Mutations in a minibinder against a bacterial thioredoxin-dependent peroxiredoxin

The binder covered a surface of the peroxiredoxin formed by the start of a helix, neighbouring strands and several loops, where exposed hydrophobic side chains lay among lysines and arginines. The binder was a 71-residue helical protein that faced this surface mainly with its first two helices, with a smaller contribution from its fourth.

Target sequence: MTIEVGKPAPDFVLNDQHDKPRSLKEFRGKDVIIYFYPKDNTLGCTRQACSFRNIWEEIIATGAVVIGVSPDNPKSHTQFIDKHELPFDLLCDPDMSMMSKYGAYGEKMLYGVKRLGVIRSTVWIGPDGNVVKHWKKVKVNVKSDHPEHVLKALAGK

Starting binder sequence: EIDFLDVLHLYDDMKDLITSPEEKRKILKVFRRAMRAYGLEAELEAEYRAAEASGDLDELAEKLYRRIEQQ

The two are predicted to dock like this:
Amino acid sequence: MTIEVGKPAPDFVLNDQHDKPRSLKEFRGKDVIIYFYPKDNTLGCTRQACSFRNIWEEIIATGAVVIGVSPDNPKSHTQFIDKHELPFDLLCDPDMSMMSKYGAYGEKMLYGVKRLGVIRSTVWIGPDGNVVKHWKKVKVNVKSDHPEHVLKALAGK
Amino acid sequence: EIDFLDVLHLYDDMKDLITSPEEKRKILKVFRRAMRAYGLEAELEAEYRAAEASGDLDELAEKLYRRIEQQ
Repeated sequence: MTIEVGKPAPDFVLNDQHDKPRSLKEFRGKDVIIYFYPKDNTLGCTRQACSFRNIWEEIIATGAVVIGVSPDNPKSHTQFIDKHELPFDLLCDPDMSMMSKYGAYGEKMLYGVKRLGVIRSTVWIGPDGNVVKHWKKVKVNVKSDHPEHVLKALAGK
Repeated sequence: EIDFLDVLHLYDDMKDLITSPEEKRKILKVFRRAMRAYGLEAELEAEYRAAEASGDLDELAEKLYRRIEQQ
């Protein structure tokens, strides 16, 4: 399965940090930014989450919402949200089922070490449920701030 | 050019999946290259030796990350 700009995003139903089921359908009528990350509390994932937090009010002013997705369980997500005062929800994908459909699970390479894992990426799904943009591979970088790139894209719609 | 912060983020993301001594030795070589590139070999020698001996790369990775991030 692949994500394609201009086509419907794959369905999902996943529990959030409060162990409540959440679905793609509930975001109809809004732009939704879904970012995929490997694991709560790692250096890169913390930096990325905090960067989204720092511009979150600007993002919601565009009419969009942000959610994060990782394999972690609801308790881990709740602790991560509380620790960093994250203003957005995190969904739990322990089986990689949503992430596989979204191209966010696959082969990672670190200098001769190859593993299957979560591929840091972001998708923008429009109010009609179609994919607007897909950042297929995101780096966490002090010079180039991915959440600012997302905001710029939203603001230019 | 090597984006060493990205390498350290990848290590941190993947570290629970890196269990083989051979794989750890490969990662240590990359960390040594970063130490050389940033002039940190003398400063972090003890941490490097400890990682080499124990196979626990986490303290070296964290200190290396903090020093490079300050650049």

All structures and outcomes below came from computation, and none was measured in an assay. Each design was made from, and compared with, the best one so far, called the reference. All mutations were in the binder and came in pairs, so their individual effects could only be inferred.

Design 1. Introduced into the starting binder, L5E and L10E produced a predicted gain in binding. In helix 1, L5 had made no stable contact, whereas E5 lay against target N141 and V142 and hydrogen-bonded to the V142 backbone. E10 kept the leucine's contact with target L110 and added a salt bridge to K108. Binder D3 also gained a salt bridge to target K139, although H9 lost a hydrogen bond. Glutamate plausibly suited this basic surface because it offers both a short aliphatic stem and a negative tip. Both mutations were carried forward.

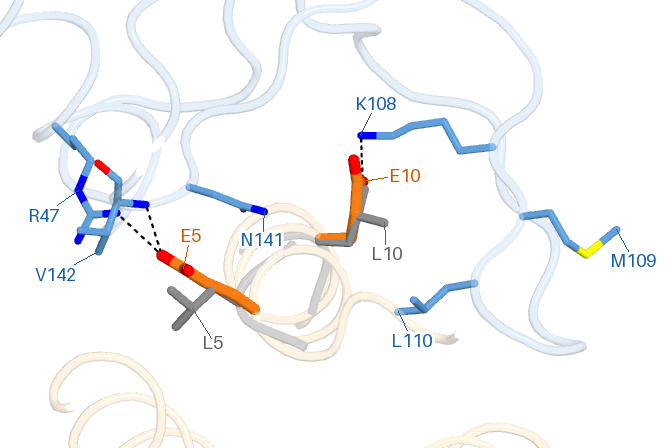
L5E and L10E near target K108, L110, N141 and V142, with old side chains in gray, new ones in orange and target residues in blue. Each close-up shows one of several predicted models, with close polar atoms joined by dashes; the text counts only contacts that most of the models share.

Design 2. Between the reference and the Y11L/V30F variant, the better predicted binder was the reference. L11 in helix 1 met target L110 more fully than the tyrosine had, and F30 in helix 2 touched target Y111, as the valine had. However, binder I2 and V7 lost Y111, and I27 lost L110, suggesting that the changes in bulk disturbed the surrounding hydrophobic fit.

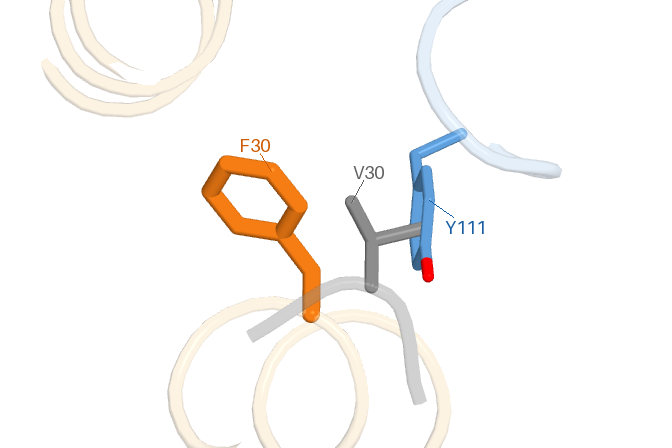
V30F beside target Y111.

Design 3. The D12G/L17P variant was predicted to bind less tightly than the reference. D12 had rested against target L43 and hydrogen-bonded to its backbone, while glycine only grazed T42. P17 lost the backbone hydrogen bond to target R115, and the salt bridge from binder D16 to target K39 also disappeared. Glycine and proline both tend to destabilize helices, which may have compounded these losses in helix 1.

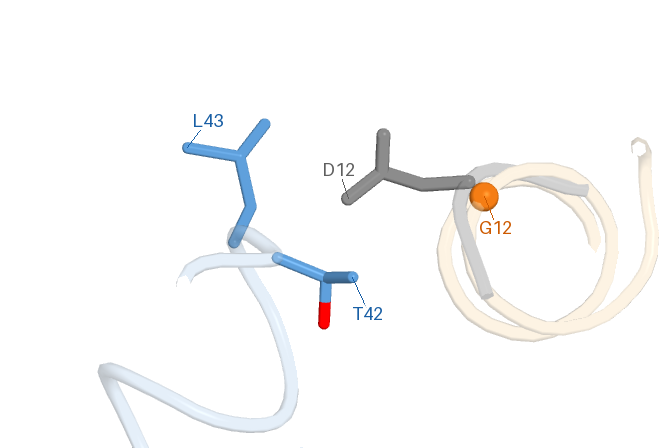
D12G beside target T42 and L43.

Design 4. H9N with L17D improved predicted binding. H9 had touched target L43, G44 and V140; the smaller N9 kept V140 and formed a hydrogen bond to N141. D17 preserved the backbone hydrogen bond to target R115. The new polar contact, or the extra negative charge near a basic surface, could have accounted for the gain. This design became the reference.

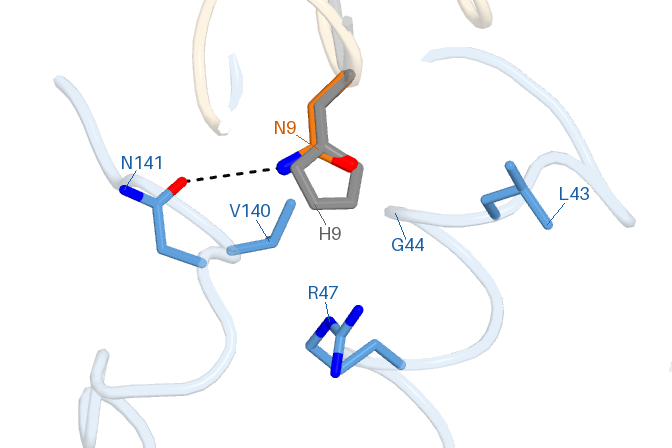
H9N among target L43, G44, V140 and N141.

Design 5. Of the reference and the D6L/K26S variant, the reference was by far the better predicted binder. D6 in helix 1 had lain against target K139 and made a backbone hydrogen bond to N141, but L6 held no lasting contact. Shortening K26 in helix 2 removed its contact with target G112. Binder D3 also lost its hydrogen bond to N141, so the attachment to that target loop appeared to have loosened.

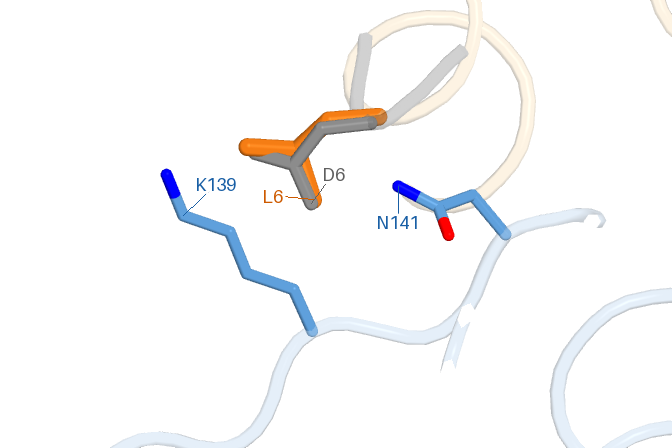
D6L near target K139 and N141.

Design 6. The I2F/D6L variant was predicted to be much weaker than the reference. F2, in the N-terminal loop, touched target Y111 as the isoleucine had. L6 reached target K139 this time but lacked the hydrogen bond to N141, and binder D3 lost its salt bridge to K139. Two large losses sharing D6L suggested that leucine was a poor substitute for an acid beside this lysine.

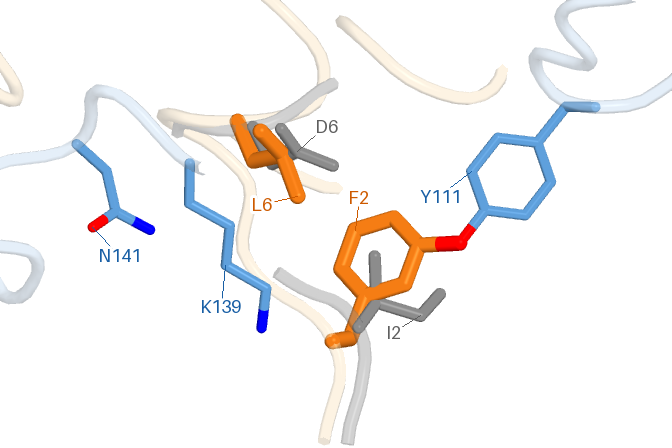
I2F and D6L with target Y111, K139 and N141.

Design 7. Restoring two original leucines, through E5L and D17L, produced a large loss in predicted binding. L5 only brushed target N141 and V142, and its side chain could not hydrogen-bond to the V142 backbone. L17 kept the backbone bond to target R115 and added contact with that residue. The lost bond at position 5 and the removal of two negative charges were both plausible causes.

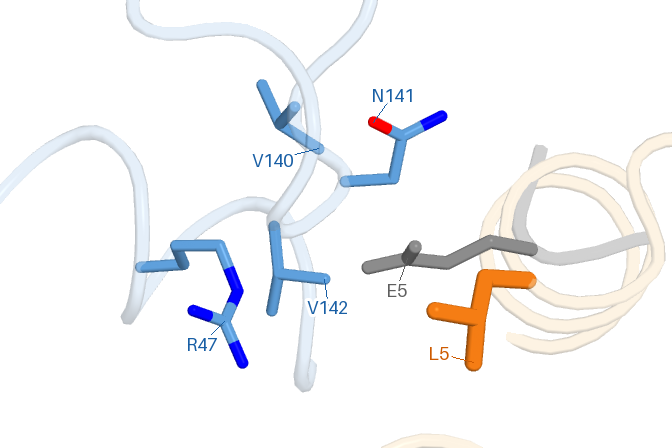
E5L near target V140, N141 and V142.

Design 8. Compared with the D12A/R66L variant, the reference was the better predicted binder. Alanine gave up both the contact and the hydrogen bond with target L43, and neighbouring binder D13 lost its hydrogen bond to target T42. R66 in helix 4 had only skimmed L43, and L66 made no sustained contact. Since alanine favors helices, the missing polar contacts were a likelier explanation than a destabilized helix 1.

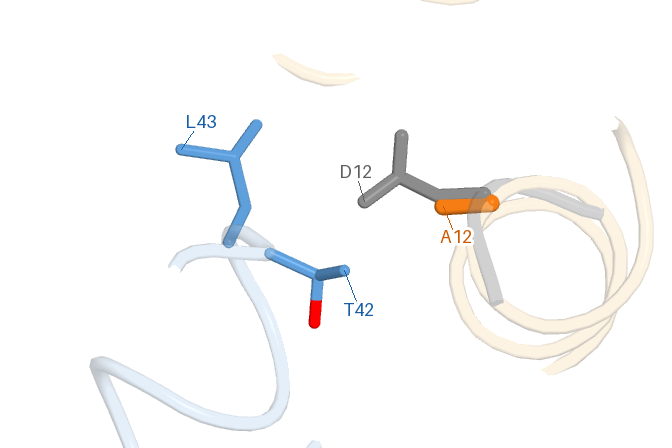
D12A beside target T42 and L43.

Design 9. The D12E/Y65F variant was expected to bind more weakly than the reference. E12 retained the hydrogen bond to the target L43 backbone and also touched T42, but binder D13 again lost its bond to T42. In helix 4, F65 stayed against L43 but, lacking the hydroxyl, lost the hydrogen bond and contact with target R47. Either the longer acid or the missing hydroxyl may have been responsible.

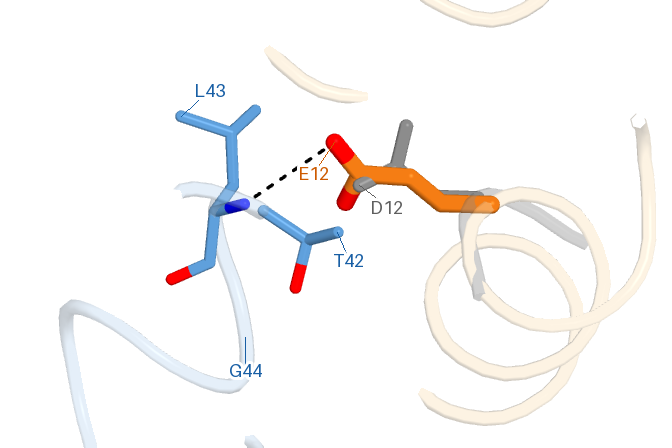
D12E beside target T42, L43 and G44.

Design 10. E5S and E69T together sharply reduced predicted binding. Serine, apparently too short, made only glancing contact with target V140 through V142 and lost the hydrogen bond to V142. T69 in helix 4 remained near target R47 and V142 but could not form the glutamate's salt bridge to R47. The salt bridge from binder D3 to target K139 was lost as well.

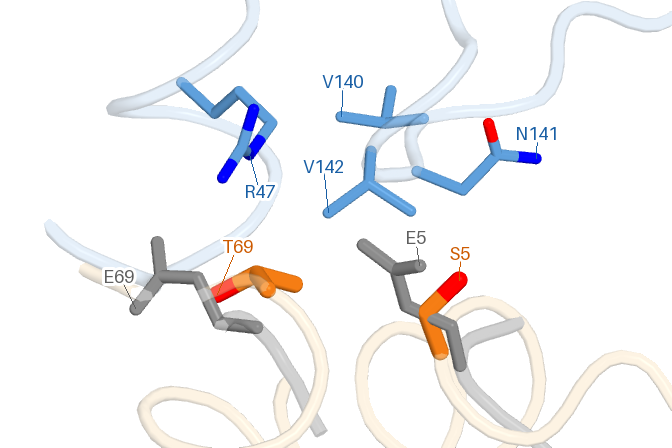
E5S and E69T with target R47, V140, N141 and V142.

Design 11. Between the reference and the E5Q/D12S variant, the predictions strongly favored the reference. Yet Q5 and S12 reproduced their predecessors' contacts, including the hydrogen bonds to the backbones of target V142 and L43, so the contacts did not explain the result. Both mutations removed a negative charge, which suggested that charge mattered beyond the hydrogen bonds themselves.

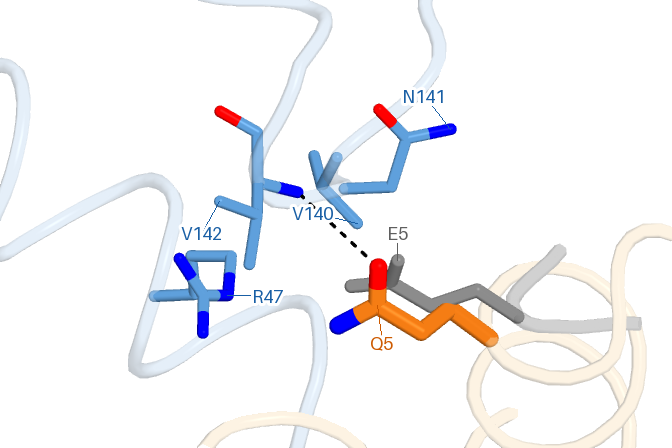
E5Q near target R47, N141 and V142.

Design 12. The M14F/E69I variant was predicted to bind more tightly than the reference. M14 in helix 1 had touched target L110, whereas the phenylalanine ring spread across P38, K108, L110 and G117, probably filling a shallow hydrophobic recess. I69 gave up the salt bridge to target R47 but kept contact with V142, a suitable neighbour for a nonpolar side chain. The gain showed that this salt bridge was dispensable here. Both mutations entered the reference.

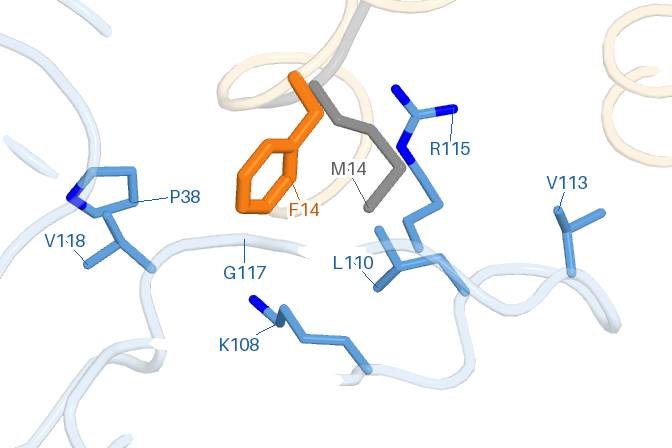
M14F among target P38, K108, L110 and G117.

Design 13. Introducing E5R and D13G produced a large predicted loss in binding. The variant could not be placed reliably on the target, so its contacts were unknown. In the reference, D13 had touched target P38, hydrogen-bonded to T42 and formed a salt bridge with R120, all through a side chain that glycine lacks. E5R also reversed the charge of the residue that had bonded to the target V142 backbone.

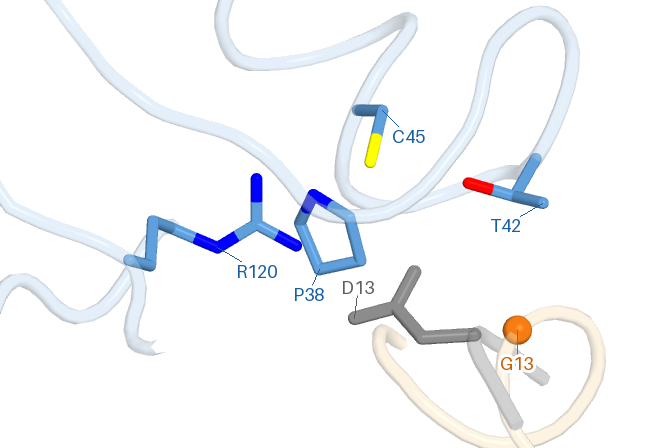
D13G with target P38, T42, C45 and R120.

Design 14. Of the reference and the N9S/E23W variant, the reference was the far better predicted binder. S9 lost the hydrogen bond to target N141 and scarcely reached V140. In helix 2, W23 touched target L110, V113 and R115 but forfeited the salt bridge to R115. Binder F14, K26 and I69 also lost contacts, so the added aromatic surface apparently did not compensate.

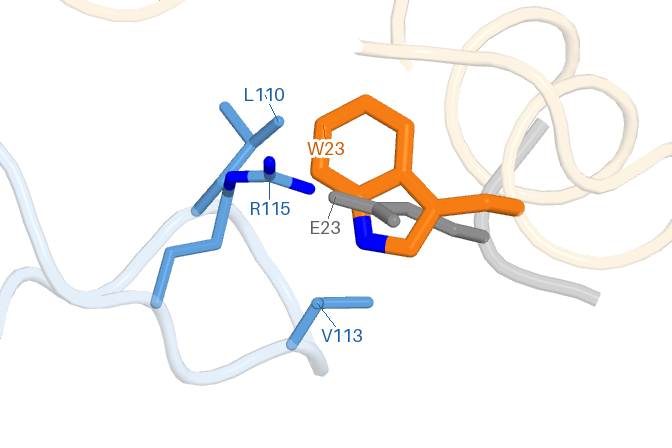
E23W beside target L110, V113 and R115.

Design 15. The D3N/D6E variant was predicted to be weaker than the reference. In the N-terminal loop, N3 lost the aspartate's salt bridge to target K139 and its hydrogen bond to N141. E6 formed its own salt bridge to K139, but this rearrangement seemed not to replace what D3 had supplied.

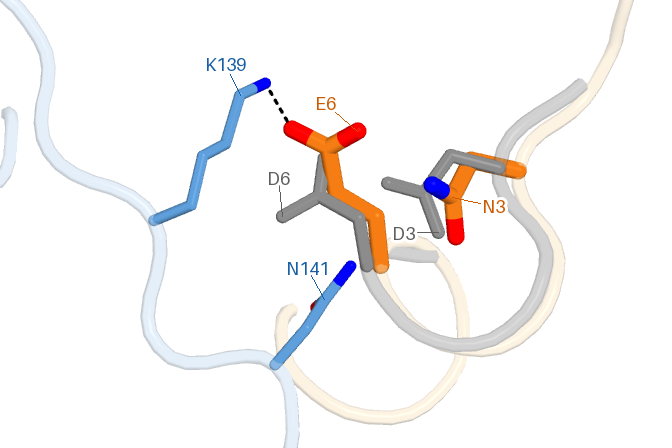
D3N and D6E near target K139 and N141.

Design 16. V7I and V30I produced essentially no change in predicted binding, and the reference was kept. Both isoleucines, in helices 1 and 2, lay against target Y111 as the valines had. The space around this ring appeared to tolerate the extra carbons without rewarding them.

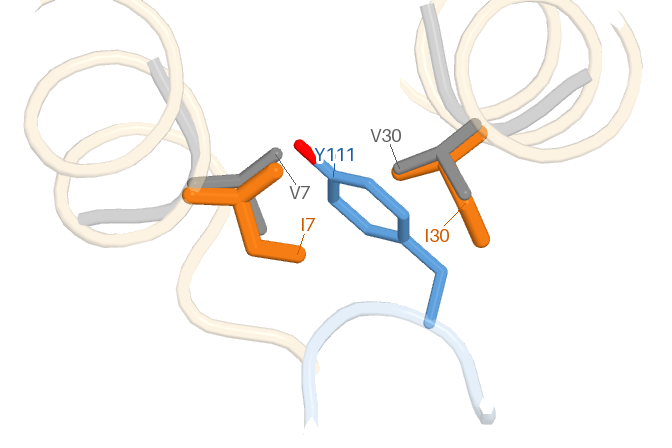
V7I and V30I beside target Y111.

The best overall was design 12, which carried L5E, H9N, L10E, M14F, L17D and E69I. It had a confidently modelled interface and was predicted to bind far better than the starting binder.

Final binder sequence: EIDFEDVLNEYDDFKDDITSPEEKRKILKVFRRAMRAYGLEAELEAEYRAAEASGDLDELAEKLYRRIIQQ

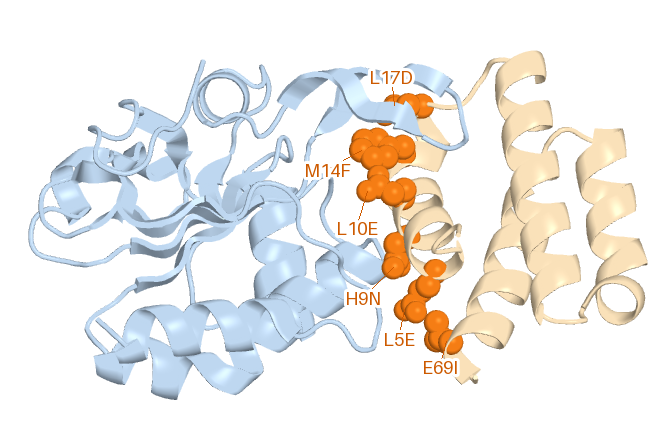
The final complex, with the target in pale blue, the binder in pale orange and side chains that differ from the start as orange spheres.

Overall, the predictions favored an acidic helix 1 matched to the target's lysines, arginines and exposed backbone. Binder D3 and D6 met target K139, while E10, D13, D16 and, from helix 2, E23 paired with target K108, R120, K39 and R115, respectively. Binder E5 and D12 bonded to the backbones of target V142 and L43, N9 to target N141, and Y65 to target R47. Hydrophobic side chains were favored at specific sites: phenylalanine at binder position 14 between target P38 and L110, aliphatic residues at 7, 27 and 30 around target Y111, and isoleucine at 69 beside target V142.

With the caveat that no mutation was tested alone, the predictions argued against removing the acids at binder positions 3, 5, 6, 12, 13 and 23, even where a neutral residue kept the hydrogen bond. They also disfavored lengthening D12, shortening N9, removing the Y65 hydroxyl, placing glycine or proline in helix 1, and adding aromatic bulk beside target Y111.